Designing a nanobody against an anti-sigma factor antagonist from Amycolatopsis thermoflava

The most distinctive residue of this site is a phenylalanine, the only aromatic side chain in a surface otherwise made of small and aliphatic residues, glycines and a few charged or polar groups. It belongs to an anti-sigma factor antagonist from Amycolatopsis thermoflava, a member of a family of bacterial regulators that counteract the inhibitors of sigma factors. The sequence used may be a single domain of the protein. The binder is a nanobody of 112 residues, and both chains are numbered sequentially from their first residue.

Target sequence: MEGSERQREWPQDVWDVAAVTVEHVDTIVVVTARGDFDLVTVPRLRAALAQALAGEPSPAVLVVDLTEVTFFGAAAMAALLEAGEIGGESTELRLAASEQSQRFLRIGGLDQIFTLYRSLEGALST

Starting binder sequence: EVQLVESGGGLVQAGGSLRLSCVASGITFGLELMAWYRQPPGNERDWVATITSELTGYADSVKGRFTVSRDNAKNTLYLQMNSLEPEDTATYYCWDASFEIWGQGTLVTVSS

The two are predicted to dock like this:
């Protein structure tokens, strides 16, 4: 009883500047990111994307929910491109992102490679 | 302090080739992400190509004809443009994602 409650009360913002989770929603795998993703923190995102894509069978659709990301740098953009390459023709990669993050993604050309959505709900709808 | 300078543009006949260079100063290139854009006369800037440490991506209009590469020792990004068409006429810009900066551009004119 005591251990899990103490862990949940641990200050996440101090320890986890960047958090990434992997969930399954029906046949779709969702990778959710929150916080700042720069060169130091992006390995967490890379690991989650690799985990999501390594499923057997690999997912037909992978949604990356970036709507709670506060900073999304060049390293994070590169990680998304790498995930697209790993998924290839087997996995459709969809990105949900804030308007600010979408501006940065568009300058990097990712809007021409992936479909961008304004919300997780939108990305989960066919 | 960080600057990107494009070069290699010029006038070329349709079907010809050019190689553009983009030299970064004030930093060593990061291995993260850089891109080429182009702005045709009187039009918006269009994405052309993106390069990371691991892979490259291209706009459909240039796929198979253009190749992006880099030489980290020379701090230089390249765009090899083959089978040029008049529609490729534009000012070409390089962009660096880490510093969010643009170069000044180099003009490419493809005559029919």
């Amino acid at each position: 009883m005591e251990g899990s409650e103490r862990q949940r009360e641990w200050p996440q913002d101090v320890w986890d500047v960047a958090a990434v989770t992997v969930e399954h929603v029906d046949t779709i795998v969702v990778v959710t990111a929150r916080g700042d993703f720069d060169l130091v923190t992006v390995p967490r995102l890379r690991a989650a994307l690799a985990q999501a894509l390594a499923g057997e069978p690999s997912p037909a659709v992978l949604v990356v929910d970036l709507t709670e990301v506060t900073f999304f740098g060049a390293a994070a953009m590169a990680a998304l491109l790498e995930a697209g390459e790993i998924g290839g023709e087997s996995t459709e990669l969809r990105l949900a992102a804030s308007e600010q993050s979408q501006r940065f993604l568009r300058i990097g050309g990712l809007d021409q490679i992936f479909t961008l959505y304004r919300s997780l709900e939108g990305a989960l709808s066919t | 302090e960080v600057q990107l300078v494009e070069s290699g543009g010029g006038l070329v006949q349709a079907g010809g080739s050019l190689r553009l260079s983009c030299v970064a100063s004030g930093i060593t290139f990061g291995l993260e992400l850089m891109a080429w854009y182009r702005q045709p006369p009187g039009n918006e800037r269009d994405w052309v190509a993106t390069i990371t440490s691991e892979l490259t991506g291209y706009a459909d209009s240039v796929k198979g004809r253009f190749t992006v590469s880099r030489d980290n020792a020379k701090n230089t990004l390249y765009l090899q443009m083959n089978s040029l068409e008049p529609e490729d006429t534009a000012t070409y810009y390089c962009w660096d994602a880490s510093f969010e900066i643009w170069g000044q551009g180099t003009l490419v004119t493809v005559s029919s």

Structures and outcomes alike are computed, not measured: each change in binding reflects how favourably a structure prediction model rates the interface of that design. Whether any of these nanobodies binds in reality is unknown.

The phenylalanine is Phe104 of the target. Near it in the site lie the target's Arg106, Ile107, Gly108 and Gly109, while Ala74, Ala75, Met77, Ala78, Leu81, Glu82 and Glu85 supply a second helical stretch. In the starting model, the binder's Trp95 and Glu100, both in CDR3, contact Phe104. In CDR1, Glu32 lies against Ala74 and Ala75, and Leu33 against Met77. CDR2 covers the acidic end: Thr52 touches Ala78, Glu54 touches Glu82, and Leu55 touches Glu82 and Glu85. The side chain of Thr50 hydrogen-bonds to the backbone of Gly108. Two framework residues help, Tyr37 at Arg106 and Ile107, and Trp47 at Gly109, Gln112 and Ile113.

The first design carries two neighbouring CDR2 substitutions, valine in place of Leu55 and serine in place of Thr56. It is predicted to bind far better than the starting nanobody and becomes the incumbent. Leu55 rests on Glu82 and Glu85; Val55 keeps both and adds Leu81. Residue 56 has no steady target contact in either form. Elsewhere, Thr52 gains a hydrogen bond to Glu82. A shorter aliphatic side chain may suit this spot better, although the two substitutions are not separated here.

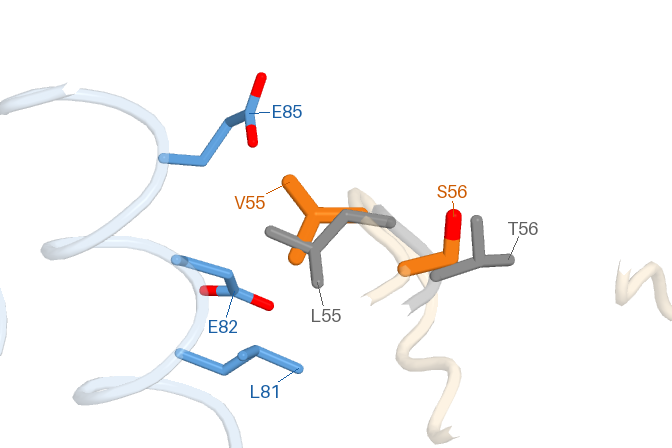
Valine in place of Leu55 and serine in place of Thr56, shown with target residues Leu81, Glu82 and Glu85; the old side chains are gray, the new ones orange and the target's residues blue. These views use one predicted model apiece and draw its polar contacts as dashes; only those that persist from model to model count as bonds in the text.

The next design puts glycine in place of Ser53 in CDR2 and asparagine in place of Ser98 in CDR3. It scores below the incumbent, which is retained. Ser53 only grazes Glu82, and Gly53 has no steady contact at all; at position 98, both serine and asparagine make marginal contact with Ala74. The larger losses are elsewhere: Glu32 no longer reaches Ala74, Thr52 loses its hydrogen bond to Glu82, and Glu54 loses its contact with the same residue. Glycine's added backbone freedom may loosen CDR2, but the pair cannot be untangled.

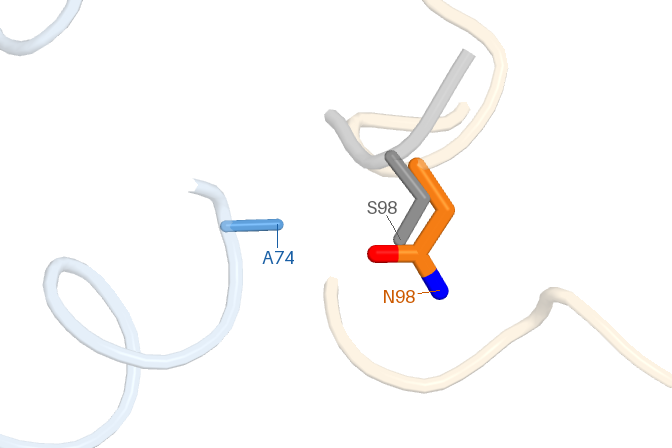
Asparagine in place of Ser98, shown with target residue Ala74.

Phenylalanine in place of Val55 is then combined with methionine in place of Glu100, so that CDR2 and CDR3 both change. The design is predicted to bind far worse, and the incumbent stays. Val55 touches Leu81, Glu82 and Glu85, whereas Phe55 keeps Leu81, leaves both glutamates and reaches Ile113 instead. Met100 still contacts Phe104, as Glu100 does, and Leu33 loses Ala78. The bulk of the phenylalanine is a plausible cause of the shifted contacts, though the loss of charge at position 100 may also matter.

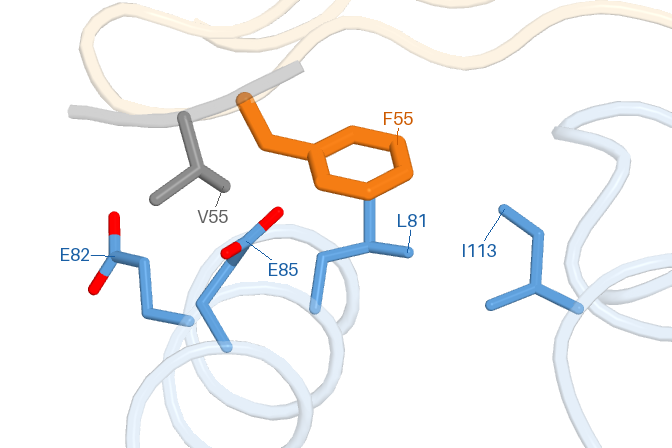
Phenylalanine in place of Val55, shown with target residues Leu81, Glu82, Glu85 and Ile113.

Two adjacent CDR3 residues change in the following design, with leucine in place of Ala97 and valine in place of Ser98. Binding is predicted to be strongly impaired, and the incumbent is kept. Ala97 lies against Ala74, and Ser98 grazes the same residue. The model does not place either new side chain reliably, so their contacts cannot be compared with the old ones. The extra size of leucine may be hard to fit where alanine sat, but this remains a guess.

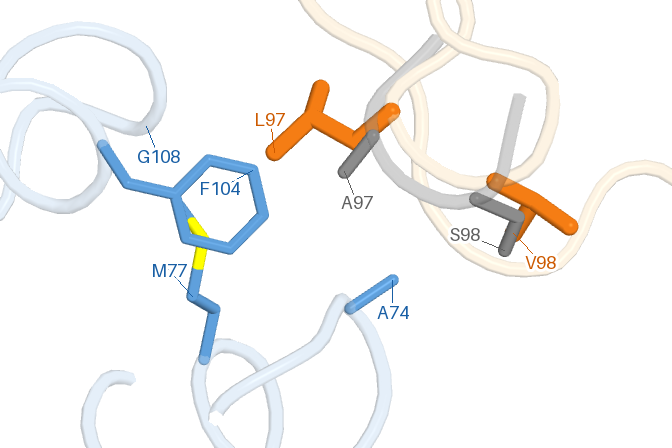
Leucine in place of Ala97 and valine in place of Ser98, shown with target residues Ala74, Met77, Phe104 and Gly108.

The same two positions are changed again, now to tyrosine in place of Ala97 and isoleucine in place of Ser98. This design comes out far behind the incumbent in the prediction and is not carried forward. Again the original contacts are with Ala74, and again the positions of the new side chains are too uncertain to interpret. Tyrosine is much larger than alanine, so crowding is a reasonable inference, but the contacts themselves do not establish it.

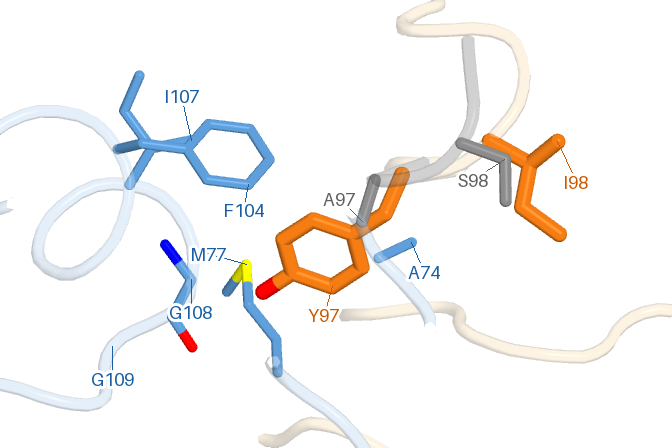
Tyrosine in place of Ala97 and isoleucine in place of Ser98, shown with target residues Ala74, Met77, Phe104, Ile107, Gly108 and Gly109.

Serine in place of Glu32, in CDR1, is a single substitution. It is predicted to impair binding, so the incumbent stands. Glu32 covers both Ala74 and Ala75, while Ser32 keeps only Ala74; Trp95 also loses its contact with Gly108. The shorter side chain probably covers less of the alanine surface.

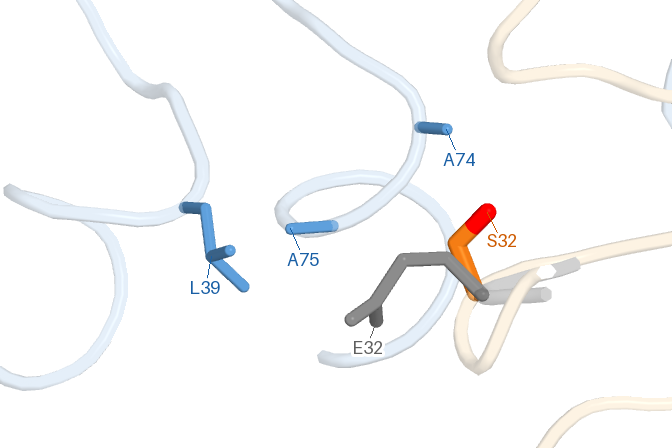
Serine in place of Glu32, shown with target residues Leu39, Ala74 and Ala75.

Aromatic residues enter both CDR1 and CDR2 when phenylalanine takes the place of Leu33 and tryptophan that of Glu54. The design scores below the incumbent and is set aside. Yet the contacts multiply: Phe33 keeps Met77 and Ala78 and adds Ala74 and Gly108, while Trp54 keeps Glu82, gains a hydrogen bond to it, and reaches Arg46 and Ala78. The contacts therefore do not explain the result; fitting two bulkier side chains may carry a cost that they do not show.

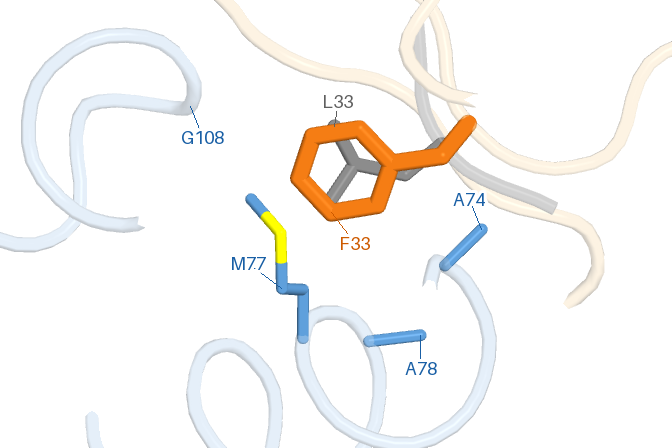
Phenylalanine in place of Leu33, shown with target residues Ala74, Met77, Ala78 and Gly108.

Isoleucine in place of Val55 adds a single carbon to the CDR2 side chain. On its own, this substitution is predicted to make binding far worse, and Val55 remains in the incumbent. Both residues touch Leu81, Glu82 and Glu85, so the listed contacts offer no explanation. Isoleucine's slightly greater size may be poorly tolerated here.

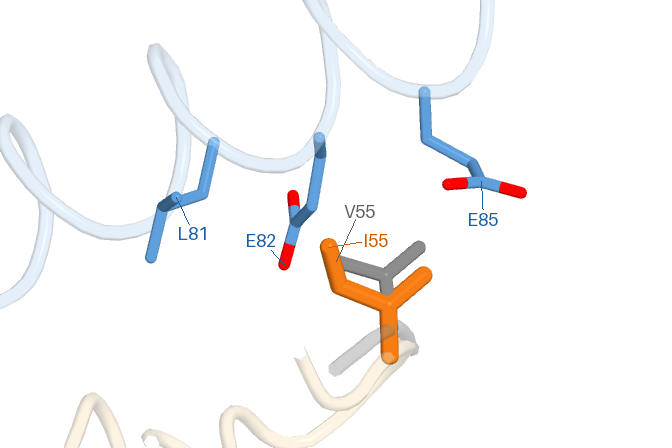
Isoleucine in place of Val55, shown with target residues Leu81, Glu82 and Glu85.

Alanine in place of Gly57, at the end of CDR2, is paired with aspartate in place of Ser98 in CDR3. The design is predicted to bind better and becomes the incumbent. Gly57 only brushes Ile113, whereas Ala57 makes a proper contact with it; Asp98 likewise settles against Ala74, which Ser98 merely grazes. Trp95 loses Gly108 in exchange. The added methyl group plausibly gives Ile113 a small nonpolar partner, but the share owed to each substitution is unknown.

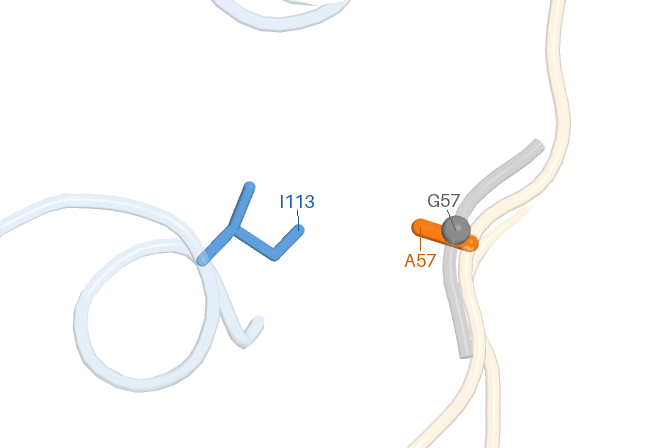
Alanine in place of Gly57, shown with target residue Ile113.

Arginine in place of Ser53 brings a long, positively charged side chain into CDR2. It scores above the incumbent and takes its place. The direct contact hardly changes, since both Ser53 and Arg53 only skim Glu82. Around it, Glu32 gains Leu39, and Thr50 and Thr52 each gain Leu81. A positive charge near the target's acidic Glu82 is a likely advantage, even without a firm contact.

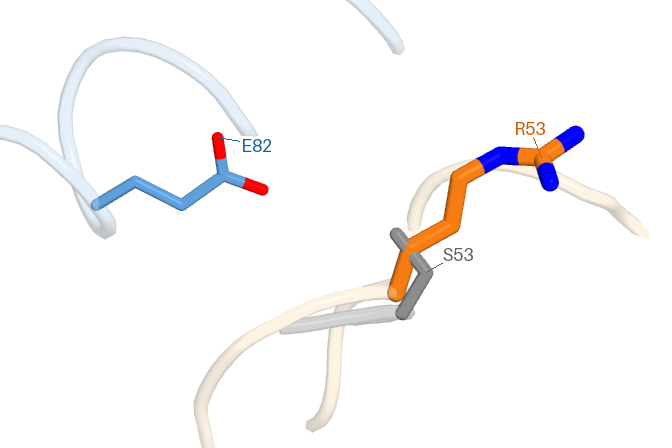
Arginine in place of Ser53, shown with target residue Glu82.

Two CDR2 substitutions follow together, alanine in place of Thr50 and isoleucine in place of Val55. Predicted binding is far worse, and the incumbent is unchanged. Thr50 contacts Leu81 and hydrogen-bonds through its side chain to the backbone of Gly108; Ala50 has no group to make that bond and scarcely reaches Leu81. Ile55 keeps the three contacts of Val55. Leu33 exchanges Ala78 for Leu81, and Ala57 loses Ile113. Losing the hydrogen bond may contribute, but isoleucine at position 55 is already predicted to be harmful alone.

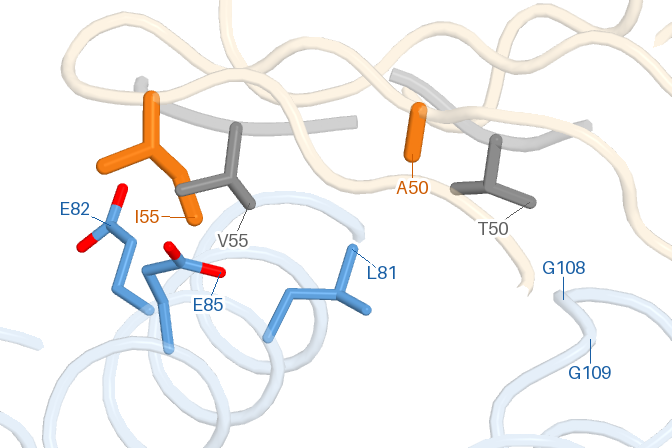
Isoleucine in place of Val55 and alanine in place of Thr50, shown with target residues Leu81, Glu82, Glu85, Gly108 and Gly109.

Asparagine in place of Thr50 is tried with isoleucine in place of Asp98. This design falls far behind the incumbent in the prediction and is dropped. Asn50 retains both the contact with Leu81 and the hydrogen bond to the backbone of Gly108, and residue 98 remains at the margin of Ala74 in either form. The one recorded loss is that of Leu33 from Ala78, which hardly accounts for so large a drop. Replacing a charged residue with a greasy one at position 98 may be part of it.

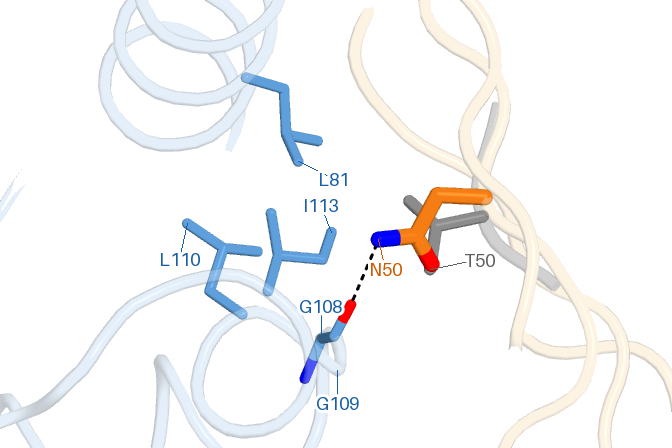
Asparagine in place of Thr50, shown with target residues Leu81, Gly108, Gly109, Leu110 and Ile113.

Next come aspartate in place of Glu32 in CDR1 and proline in place of Val55 in CDR2. The design is predicted to bind far worse than the incumbent, which is kept. Asp32 holds Ala74 and Ala75 but loses Leu39, as its shorter side chain might suggest. Pro55 holds Leu81 and Glu82 but loses Glu85. Leu33 also loses Ala78, Thr50 loses Leu81, and Thr52 loses its hydrogen bond to Glu82. Which substitution does more damage cannot be told.

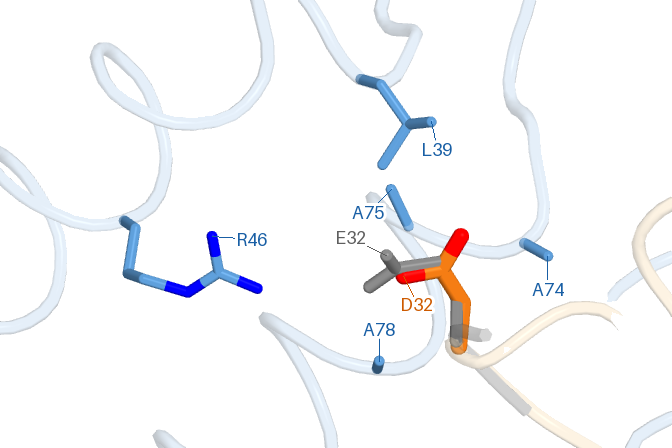
Aspartate in place of Glu32, shown with target residues Leu39, Arg46, Ala74, Ala75 and Ala78.

Phenylalanine in place of Leu33 returns, this time with aspartate in place of Glu100 in CDR3. Binding is predicted to be worse, and the incumbent holds. Phe33 again spreads its contacts, adding Ala74, Gly108 and Leu110 to Met77 and Ala78, whereas Asp100 loses the contact that Glu100 makes with Phe104. Ala57 gains Leu81 and Trp102 gains Ile107, while Thr52 loses Leu81. The shorter acid probably cannot reach Phe104, which may outweigh the gains.

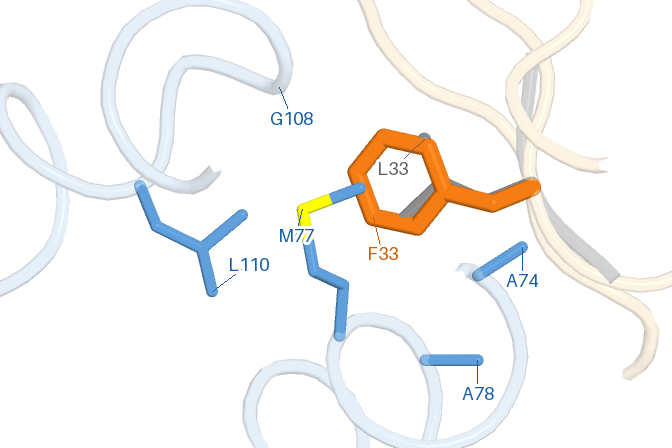
Phenylalanine in place of Leu33, shown with target residues Ala74, Met77, Ala78, Gly108 and Leu110.

Aspartate in place of Gly30 in CDR1 is combined with serine in place of Arg53, which restores the original residue there. The design scores below the incumbent, and Arg53 is retained. Residue 30 has no steady target contact before or after, and residue 53 only skims Glu82 in both forms. Trp102 gains Ile107, but Thr52 loses Leu81. Removing a positive charge near Glu82 is a plausible reason, with the new negative charge at position 30 a possible second.

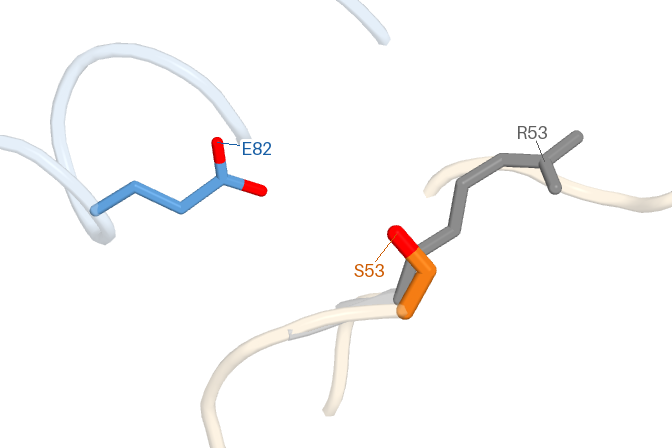
Serine in place of Arg53, shown with target residue Glu82.

Glycine in place of Glu32 removes the CDR1 side chain altogether. This single substitution is predicted to bind far worse, leaving the incumbent as it was. Glu32 touches Leu39, Ala74 and Ala75; Gly32 has no steady contact with any of them, and Thr50 loses Leu81 as well. The likely reason is simply the missing side chain.

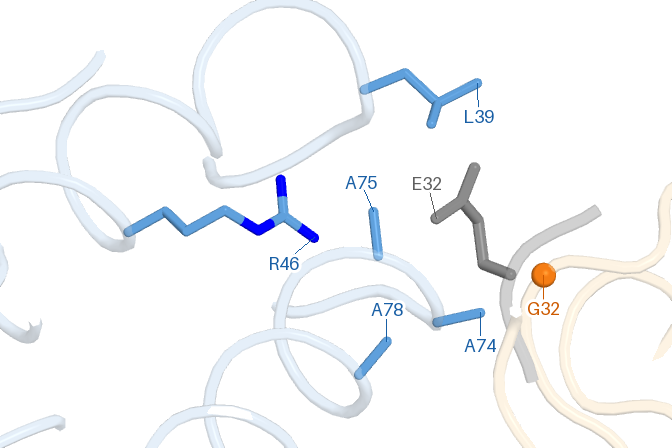
Glycine in place of Glu32, shown with target residues Leu39, Arg46, Ala74, Ala75 and Ala78.

Tyrosine in place of Thr50 in CDR2 is joined by threonine in place of Trp95 in CDR3. The design comes out far behind in the prediction, and the incumbent is retained. Tyr50 keeps Leu81 and adds Ile113 but loses the hydrogen bond to Gly108. Thr95 has no steady contact, where Trp95 covers Met77, Phe104 and Ile107. Tyr37 gains a hydrogen bond to the backbone of Gly109 yet loses its packing against Ile107. Losing the large aromatic surface of Trp95 probably hurts, though the two substitutions are not separated.

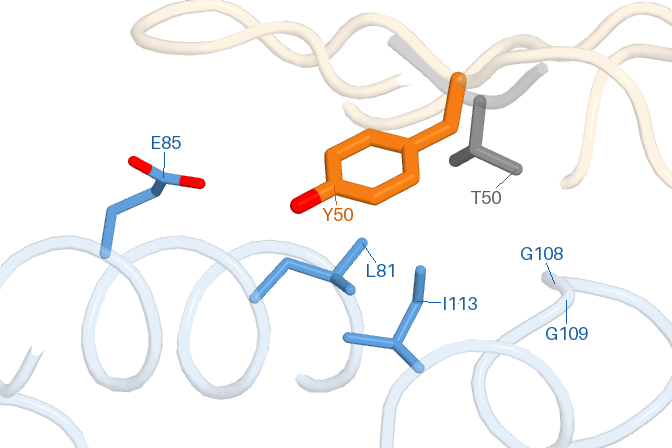
Tyrosine in place of Thr50, shown with target residues Leu81, Glu85, Gly108, Gly109 and Ile113.

The overall best is therefore the design that gained arginine at position 53. It carries Arg53, Val55, Ser56, Ala57 and Asp98, and is predicted to bind far better than the starting nanobody, through an interface that the model places with confidence.

Final binder sequence: EVQLVESGGGLVQAGGSLRLSCVASGITFGLELMAWYRQPPGNERDWVATITREVSAYADSVKGRFTVSRDNAKNTLYLQMNSLEPEDTATYYCWDADFEIWGQGTLVTVSS

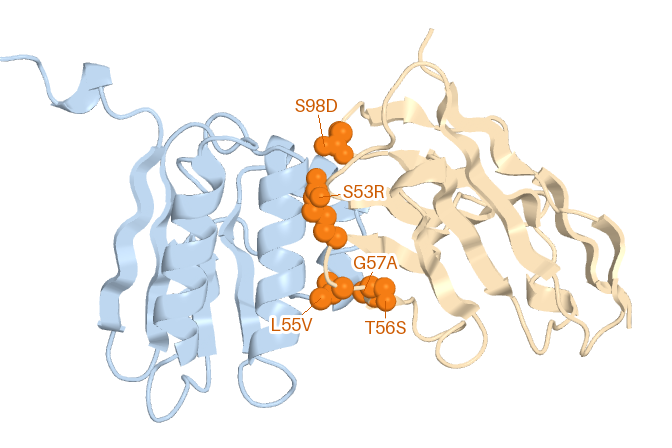
The whole final complex, with the target in pale blue, the binder in pale orange and the side chains that differ from the start as orange spheres.

What the predictions favor for this target is a close fit more than a large number of contacts. Position 55, facing Leu81, Glu82 and Glu85, wants valine: isoleucine alone is predicted to be much worse, and leucine, phenylalanine and proline also do worse, though each of those was compared alongside another change. Position 32 wants the full length of glutamate over Leu39, Ala74 and Ala75; serine and glycine each lower the prediction on their own. Position 53 favors a positive charge near Glu82, since arginine helps by itself.

Other lessons are less certain because substitutions came together. Position 97 appears to need a small residue against Ala74, and position 98 seems to prefer aspartate to isoleucine. Alanine at position 57 suits Ile113. Threonine at position 50 is best kept, although the asparagine design shows that retaining its hydrogen bond to Gly108 is not enough. Leucine at position 33 is favored over phenylalanine, despite the latter's wider contacts, and Glu54 over tryptophan. For Phe104, the predictions favor keeping Trp95 as a broad aromatic partner and Glu100 at its full length. Tyr37 and Trp47 also contribute contacts, but neither was varied, so their importance is untested. The main things to avoid are extra bulk at positions 55 and 97, a shortened side chain at position 32, and the assumption that more contacts must mean stronger predicted binding.